# Mutating a nanobody against a DUF4314 protein

The surface covered by this nanobody belongs to a DUF4314 domain-containing protein from Oscillospiraceae. It spans helix, strand and loop, and places hydrophobic side chains alongside positively charged arginines.

Target sequence: MNRMPSKEQVEYIRERYPAGTRVILHAMGDPQAPPPGTGGTVVYVDDAGQIGVRWDSGSSLALIPGVDSFSRESAQEKNKLRRPQGAER

Starting nanobody: QVQLVESGGGMVQPGGSLRLSCAASGFTFDEYGMSWVRRAPGKGPEWVSTIDNIFNTTSYADSVKGRFTISRDNAKNTLYLQMNSLKPEDTALYYCARSLLPEGLEGIDHWGQGTQVTVSS

The two are predicted to dock like this:
Amino acid sequence: MNRMPSKEQVEYIRERYPAGTRVILHAMGDPQAPPPGTGGTVVYVDDAGQIGVRWDSGSSLALIPGVDSFSRESAQEKNKLRRPQGAER
Amino acid sequence: QVQLVESGGGMVQPGGSLRLSCAASGFTFDEYGMSWVRRAPGKGPEWVSTIDNIFNTTSYADSVKGRFTISRDNAKNTLYLQMNSLKPEDTALYYCARSLLPEGLEGIDHWGQGTQVTVSS
């Protein structure tokens, strides 16, 4: 199976995951993968469409769109992480 | 909380068609892959089809390939299954499911309650 995305697909990935985007890992087949639920920050998208991530765990393992399972961090998830300690008042 | 609500099931003769819908809420729909799973009477769950959220890449169980088409409308938070050329063997309770993997049951983390499809003369 060809895992190489087209040029148009790579541009789509770059638009969807600009540097600074927060992501959450759900599943990755690499034995060195961070645990599911680990957050990270997008650093780059390469010409093969892989997403370079600085994981909060310290890993720099790349995401492969269409193969690895991940999502962008939602505003709702950010609020849950901050709410217990950082409740404004 | 994640909610998945299926509709569009019913009774149809062999060779007929049905279109299932699944209304999703409680999560950001376009961040997740989605699947259809079915459970025939007396059997365990069978993965039917998955569509990913990034490229809308689709996959199908061999038993439905060429007859069923999965699709999604992210603007409406809705997943669809077009079922053509239905056979009695397709009789099952059809579940909408949220998927973390591109195929199979292993990646499913939430299920709907299901909609019944019955194919009989």

All structures and binding outcomes here were computed, and none was backed by experiment. Residues are numbered sequentially along each chain, without an antibody numbering scheme.

At the start, all three of the binder's complementarity-determining regions (CDRs) met the target. Asp30 and Glu31 of CDR1 engaged target Arg16 and Arg72. In CDR2, Ile54 rested on target Tyr12, Pro65 and Phe70, and Phe55 on target Gln9, Ile13 and Pro65. Leu100 of CDR3 lay against target His26 and made a backbone hydrogen bond to target Ser69. Each trial mutated the current lead, the best binder up to that point.

## Trial 1: glutamate 31 to glycine

Mutating glutamate 31 to glycine was predicted to make a looser binder than the starting design. Glu31 had formed salt bridges with target Arg16 and Arg72, packed against Ser71 and Arg72, and hydrogen-bonded to the Arg72 backbone. Glycine has no side chain to do this work, which probably explains why no reliable binding pose emerged.

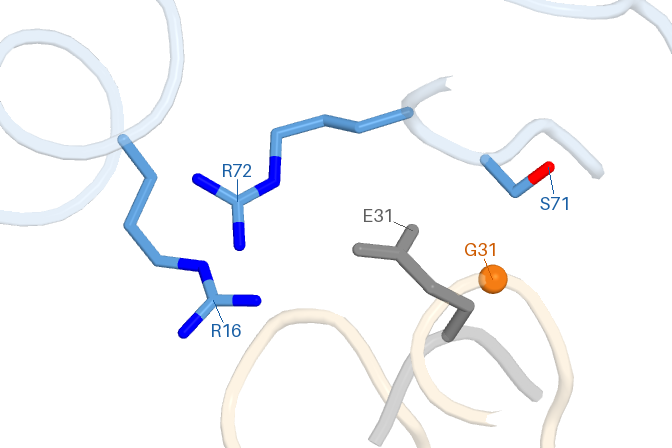
Glutamate 31 to glycine near target Arg16, Ser71 and Arg72, with the old side chain in gray, the new residue in orange and the target in blue. Dashes in these pictures mark polar contacts in a single prediction; the text counts only contacts that most of the models share.

## Trial 2: aspartate 30 to leucine

When introduced into the starting design, aspartate 30 to leucine impaired predicted binding. Asp30 had made a backbone hydrogen bond to target Arg16 and a salt bridge with Arg72. The variant could not be placed with confidence, so it is only an inference that a greasy side chain suited these charged neighbors poorly.

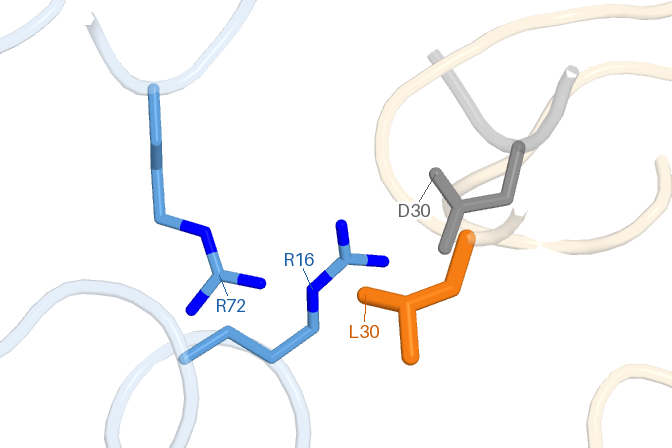
Aspartate 30 to leucine beside target Arg16 and Arg72.

## Trial 3: glutamate 31 to tyrosine, isoleucine 54 to valine, phenylalanine 55 to leucine

The computed outcome of these three mutations was a loss of binding. Tyrosine removed the charge that had paired with both target arginines, while valine and leucine offered less surface to the hydrophobic patch around target Pro65. No dependable pose remained, and any of the three could have contributed.

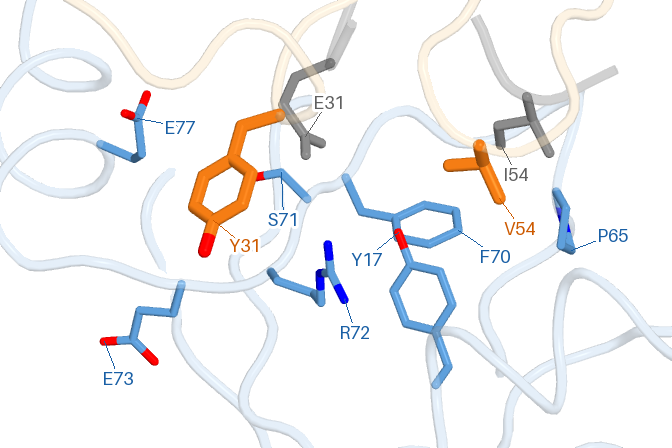
Glutamate 31 to tyrosine and isoleucine 54 to valine, with target residues including Pro65, Phe70 and Arg72.

## Trial 4: aspartate 52 to serine, proline 102 to asparagine

With serine 52 and asparagine 102 in place, the nanobody was expected to bind worse. Asp52 had only grazed target Gly66, and Pro102 had no consistent partner, so the contacts did not explain the loss of a credible pose. The original residues may have helped shape their loops.

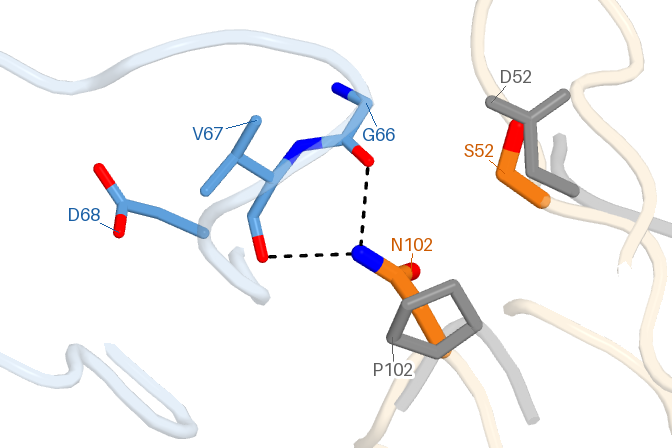
Proline 102 to asparagine and aspartate 52 to serine near target Gly66, Val67 and Asp68.

## Trial 5: aspartate 30 to glutamine, tyrosine 32 to serine, isoleucine 54 to tryptophan

This variant was modelled as affinity-lowering, and its position on the target was uncertain. Glutamine could not keep the salt bridge to target Arg72, and tryptophan may have been too bulky for the place isoleucine filled against target Tyr12, Pro65 and Phe70. Tyr32 had merely brushed target His26, Ser71 and Glu77. The three effects could not be separated.

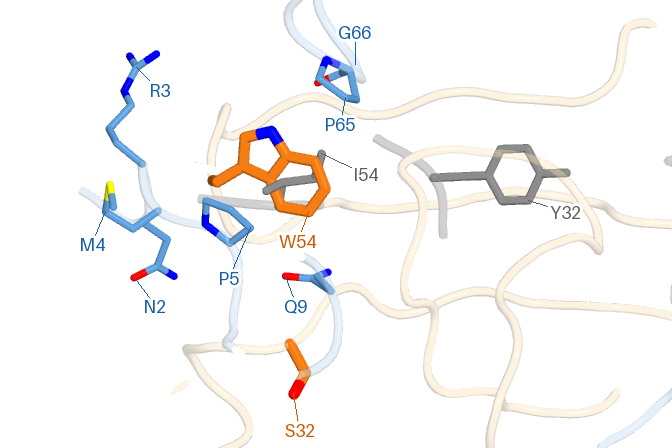
Isoleucine 54 to tryptophan and tyrosine 32 to serine, with target residues including Arg3, Pro5 and Pro65.

## Trial 6: aspartate 30 to glycine, asparagine 53 to tyrosine, phenylalanine 55 to tyrosine

Against the starting design, still the current lead, the predicted result of these mutations was a loss. Glycine removed an acidic side chain, and a large ring replaced Asn53, which had lightly touched target Tyr12 and Arg16. Position 55 gained a hydroxyl that might be costly to bury near target Ile13. No trustworthy pose was available to distinguish these explanations.

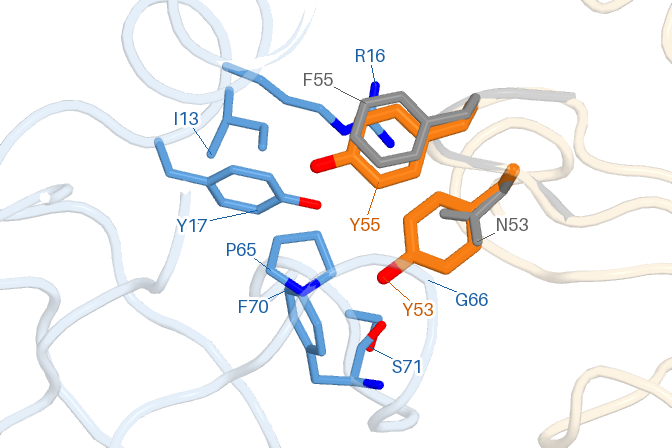
Phenylalanine 55 to tyrosine and asparagine 53 to tyrosine, laid onto the earlier design's pose near target Ile13, Arg16 and Pro65.

## Trial 7: phenylalanine 27 to valine, tyrosine 32 to leucine, threonine 57 to tryptophan

Together, these mutations were predicted to make a tighter binder. Thr57 had lacked a stable contact, whereas Trp57 packed against target Arg3, Met4, Pro5 and Gly66. Nearby, binder Phe55 gained target Pro5, and binder Thr58 made a backbone hydrogen bond to target Arg3. Val27 and Leu32 only skimmed the surface. The broad indole ring was the likeliest contributor, though it was not tested alone. All three mutations were carried forward.

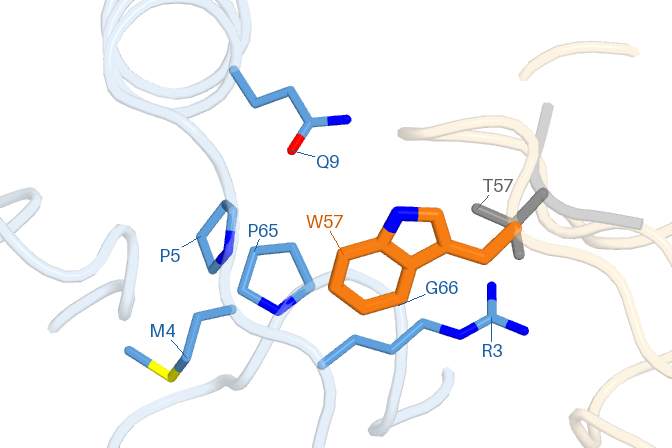
Threonine 57 to tryptophan with target Arg3, Met4, Pro5 and Gly66.

## Trial 8: aspartate 30 to glutamate, glutamate 31 to tryptophan, tryptophan 57 to isoleucine

Introduced into the new lead, these mutations severely impaired modelled binding and left no convincing pose. In that lead, Asp30 and Glu31 had each paired with target Arg16 and Arg72. The variant lengthened one acid, removed the other and gave up the ring lying on the target's N-terminal loop, probably weakening two regions at once.

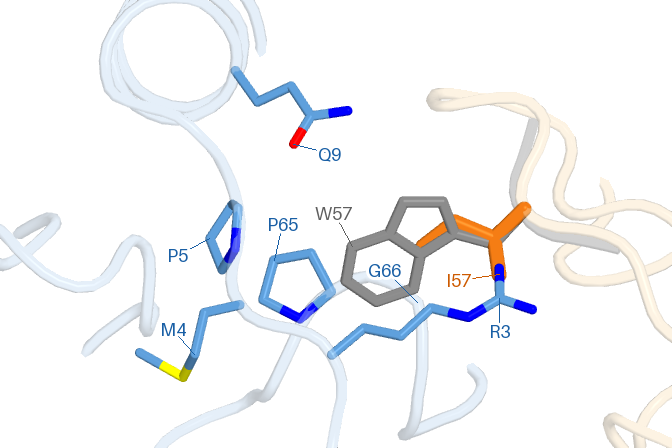
Tryptophan 57 to isoleucine, laid onto the earlier design's pose beside target Arg3, Met4, Pro5 and Gly66.

## Trial 9: threonine 28 to leucine, glutamate 103 to lysine

The predicted outcome of this pair was a large gain in binding. Thr28 had made no lasting contact, but Leu28 reached Ala75 and Gln76 on a target helix, as a longer nonpolar side chain can. Binder Glu31, Leu32 and Asp52 gained packing on target Ala75, His26 and Gly66, respectively. Meanwhile, binder Asp30 lost both salt bridges, and Leu100 lost its hydrogen bond to target Ser69.

Position 103 had no steady partner before or after. Leucine therefore offered the more visible explanation, although the charge reversal could have acted indirectly. Both mutations entered the current lead.

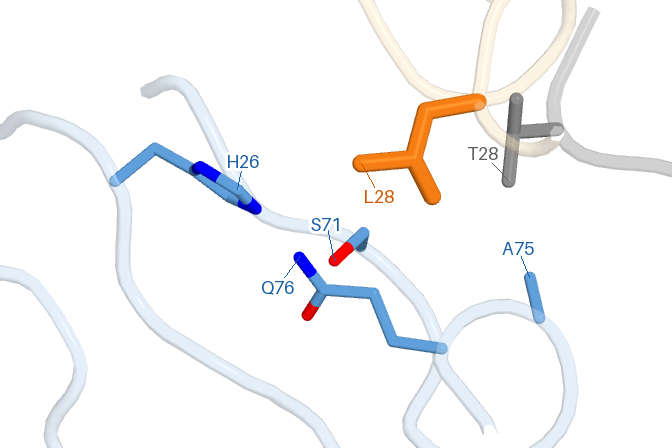
Threonine 28 to leucine with target His26, Ser71, Ala75 and Gln76.

## Trial 10: valine 27 to phenylalanine, leucine 28 to threonine, tryptophan 57 to serine

With these mutations in place, the nanobody was expected to bind far worse. None of the new residues held a contact, so the packing supplied by Leu28 and Trp57 disappeared, and the pose shifted. Binder Asp30 regained its salt bridge to target Arg16, and Leu100 its hydrogen bond to target Ser69, but these polar contacts apparently could not compensate.

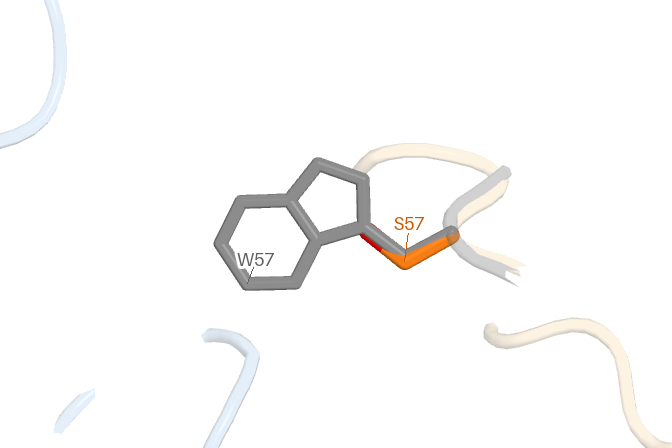
Tryptophan 57 to serine, with the old binder laid onto the new pose and no target residue close enough to draw.

## Trial 11: leucine 100 to arginine

Leucine 100 to arginine was computed to be strongly affinity-lowering. Leu100 had nestled against target His26 and Ser69, and the variant had no well-defined pose. A long, charged side chain may have fitted that spot poorly, especially on a surface already bearing arginines.

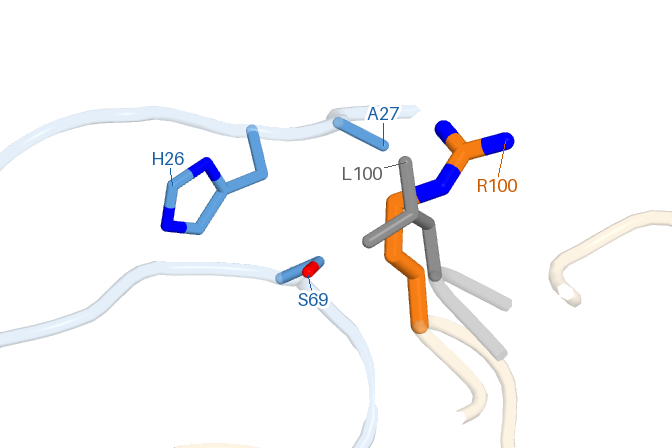
Leucine 100 to arginine near target His26, Ala27 and Ser69.

## Trial 12: aspartate 30 to asparagine

Compared with the current lead, the predicted result of aspartate 30 to asparagine was a large loss. The backbone hydrogen bond to target Arg16 survived, and only the packing of binder Leu100 on target Ser69 disappeared. Since asparagine is similar in size but neutral, longer-range attraction to the target's arginines may have mattered even without a salt bridge.

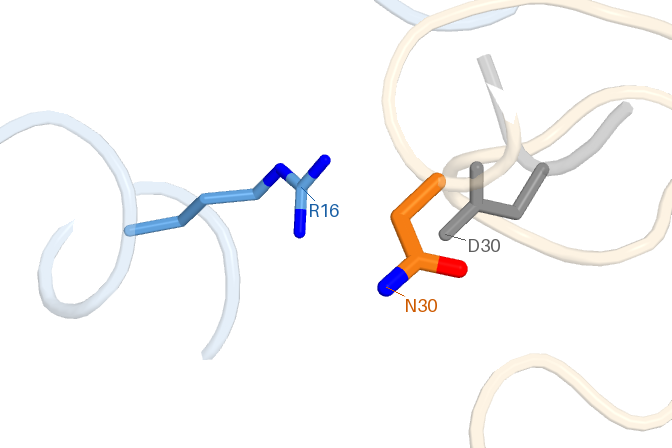
Aspartate 30 to asparagine beside target Arg16.

## Trial 13: leucine 28 to tyrosine, tryptophan 57 to leucine

These two mutations were predicted to make a much looser binder, with no secure placement on the target. Tyrosine may have crowded target Ala75 and Gln76, while leucine probably could not span the patch from target Arg3 to Gly66 as tryptophan had. Neither effect was isolated.

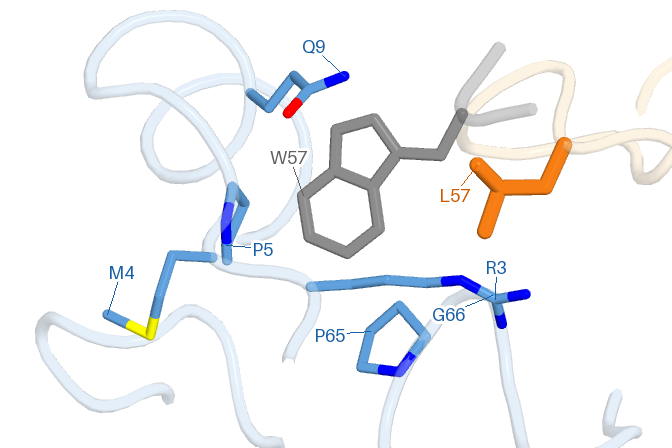
Tryptophan 57 to leucine with target Arg3, Met4, Pro5 and Gly66.

## Trial 14: tryptophan 57 to tyrosine

Introduced alone, tryptophan 57 to tyrosine greatly impaired computed binding. Tyrosine kept target Arg3 and Gly66 and reached Met1, but gave up Met4 and Pro5. Binder Thr58 lost its hydrogen bond to target Arg3, and binder Asp52 and Ile54 lost their packing on target Gly66 and Tyr12, respectively. This suggested that the size and shape of the indole mattered beyond its being aromatic.

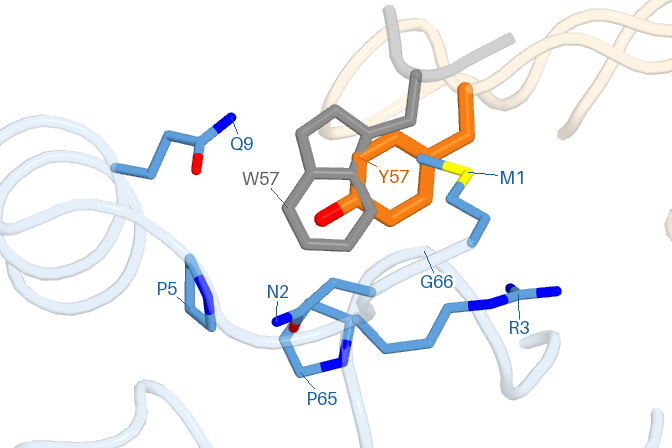
Tryptophan 57 to tyrosine with target Met1, Arg3, Pro5 and Gly66.

## Trial 15: aspartate 52 to asparagine

The modelled outcome of aspartate 52 to asparagine was a large loss of binding. Both residues lay against target Gly66, so the contacts offered no explanation. The carboxylate may have supported the CDR2 conformation or contributed a favorable charge.

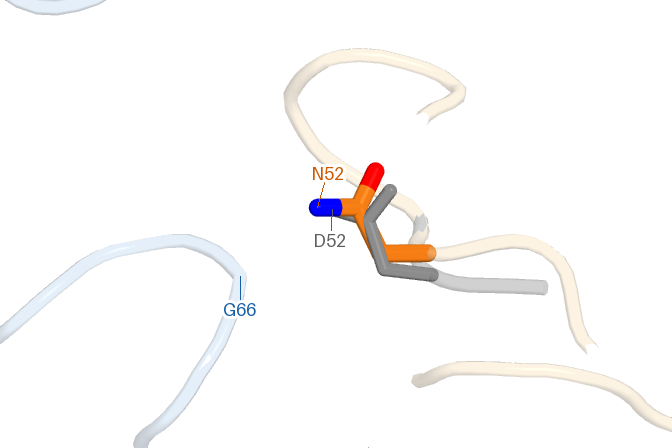
Aspartate 52 to asparagine beside target Gly66.

## Trial 16: serine 59 to aspartate, leucine 101 to proline, proline 102 to alanine

Carrying these mutations, the nanobody was expected to bind much worse. Asp59 gained a salt bridge with target Arg3, while binder Glu31 lost its packing on target Ala75. Positions 101 and 102 made only glancing contacts before and after. Moving the proline may have disturbed CDR3, and the added salt bridge did not rescue the combination.

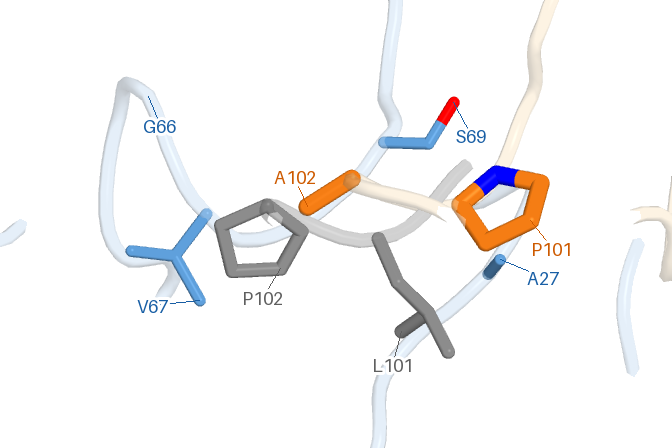
Leucine 101 to proline and proline 102 to alanine near target Ala27, Gly66, Val67 and Ser69.

## Trial 17: asparagine 53 to serine

Asparagine 53 to serine was predicted to be affinity-enhancing relative to the lead from trial 9, and it was kept. Asn53 had scarcely reached target Arg16, and serine had no persistent contact, leaving the gain unexplained at the interface. A smaller residue may have let CDR2 settle more comfortably.

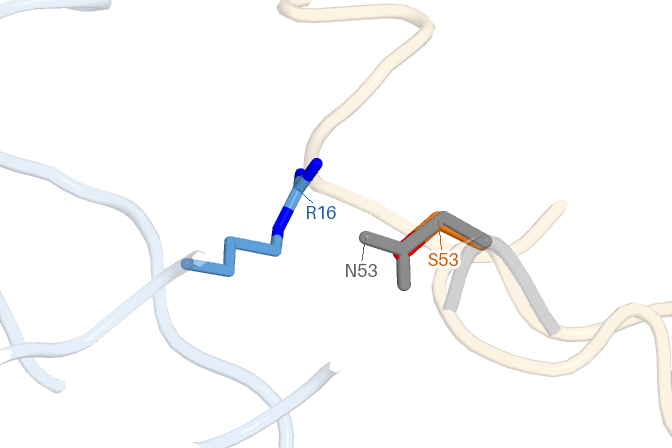
Asparagine 53 to serine near target Arg16.

## The final design

The best design overall came from trial 17: QVQLVESGGGMVQPGGSLRLSCAASGVLFDELGMSWVRRAPGKGPEWVSTIDSIFNWTSYADSVKGRFTISRDNAKNTLYLQMNSLKPEDTALYYCARSLLPKGLEGIDHWGQGTQVTVSS

It differed from the start by Val27, Leu28, Leu32, Ser53, Trp57 and Lys103. Its interface was modelled with confidence, and its predicted binding was far better than that of the starting nanobody.

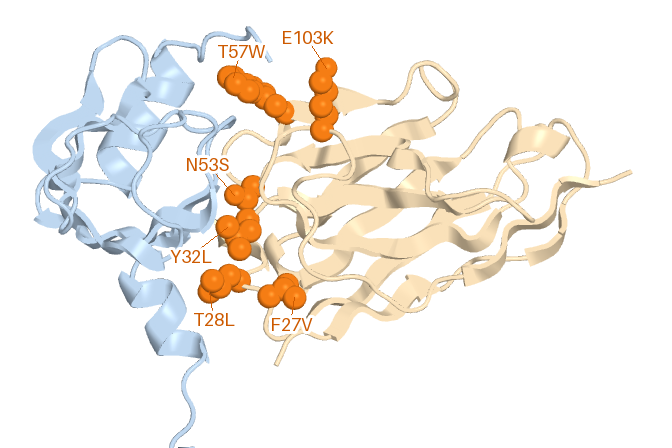
The whole final complex, with the target in pale blue, the binder in pale orange and the side chains that differ from the start as orange spheres.

## What this target wants from a binder

The predictions favored acidic residues in CDR1: binder Glu31 pairing with target Arg16 and Arg72, and Asp30 beside it. Nonpolar packing accompanied them, with binder Leu28 on target Ala75 and Gln76, and Leu32 on target His26.

In CDR2, they favored binder Ile54 and Phe55 on the hydrophobic patch around target Pro65, and Trp57 across target Arg3, Met4, Pro5 and Gly66, next to the backbone hydrogen bond from binder Thr58. Aspartate was preferred at position 52 and a small serine at 53. In CDR3, Leu100 covered target His26, Ala27 and Ser69, while Pro102 rested on target Val67.

The single mutations gave the clearest guidance on what to avoid: removing the acids at binder positions 30, 31 or 52, putting arginine at 100, or exchanging the tryptophan at 57 for a smaller ring. Even conservative replacements carried large predicted costs on this surface.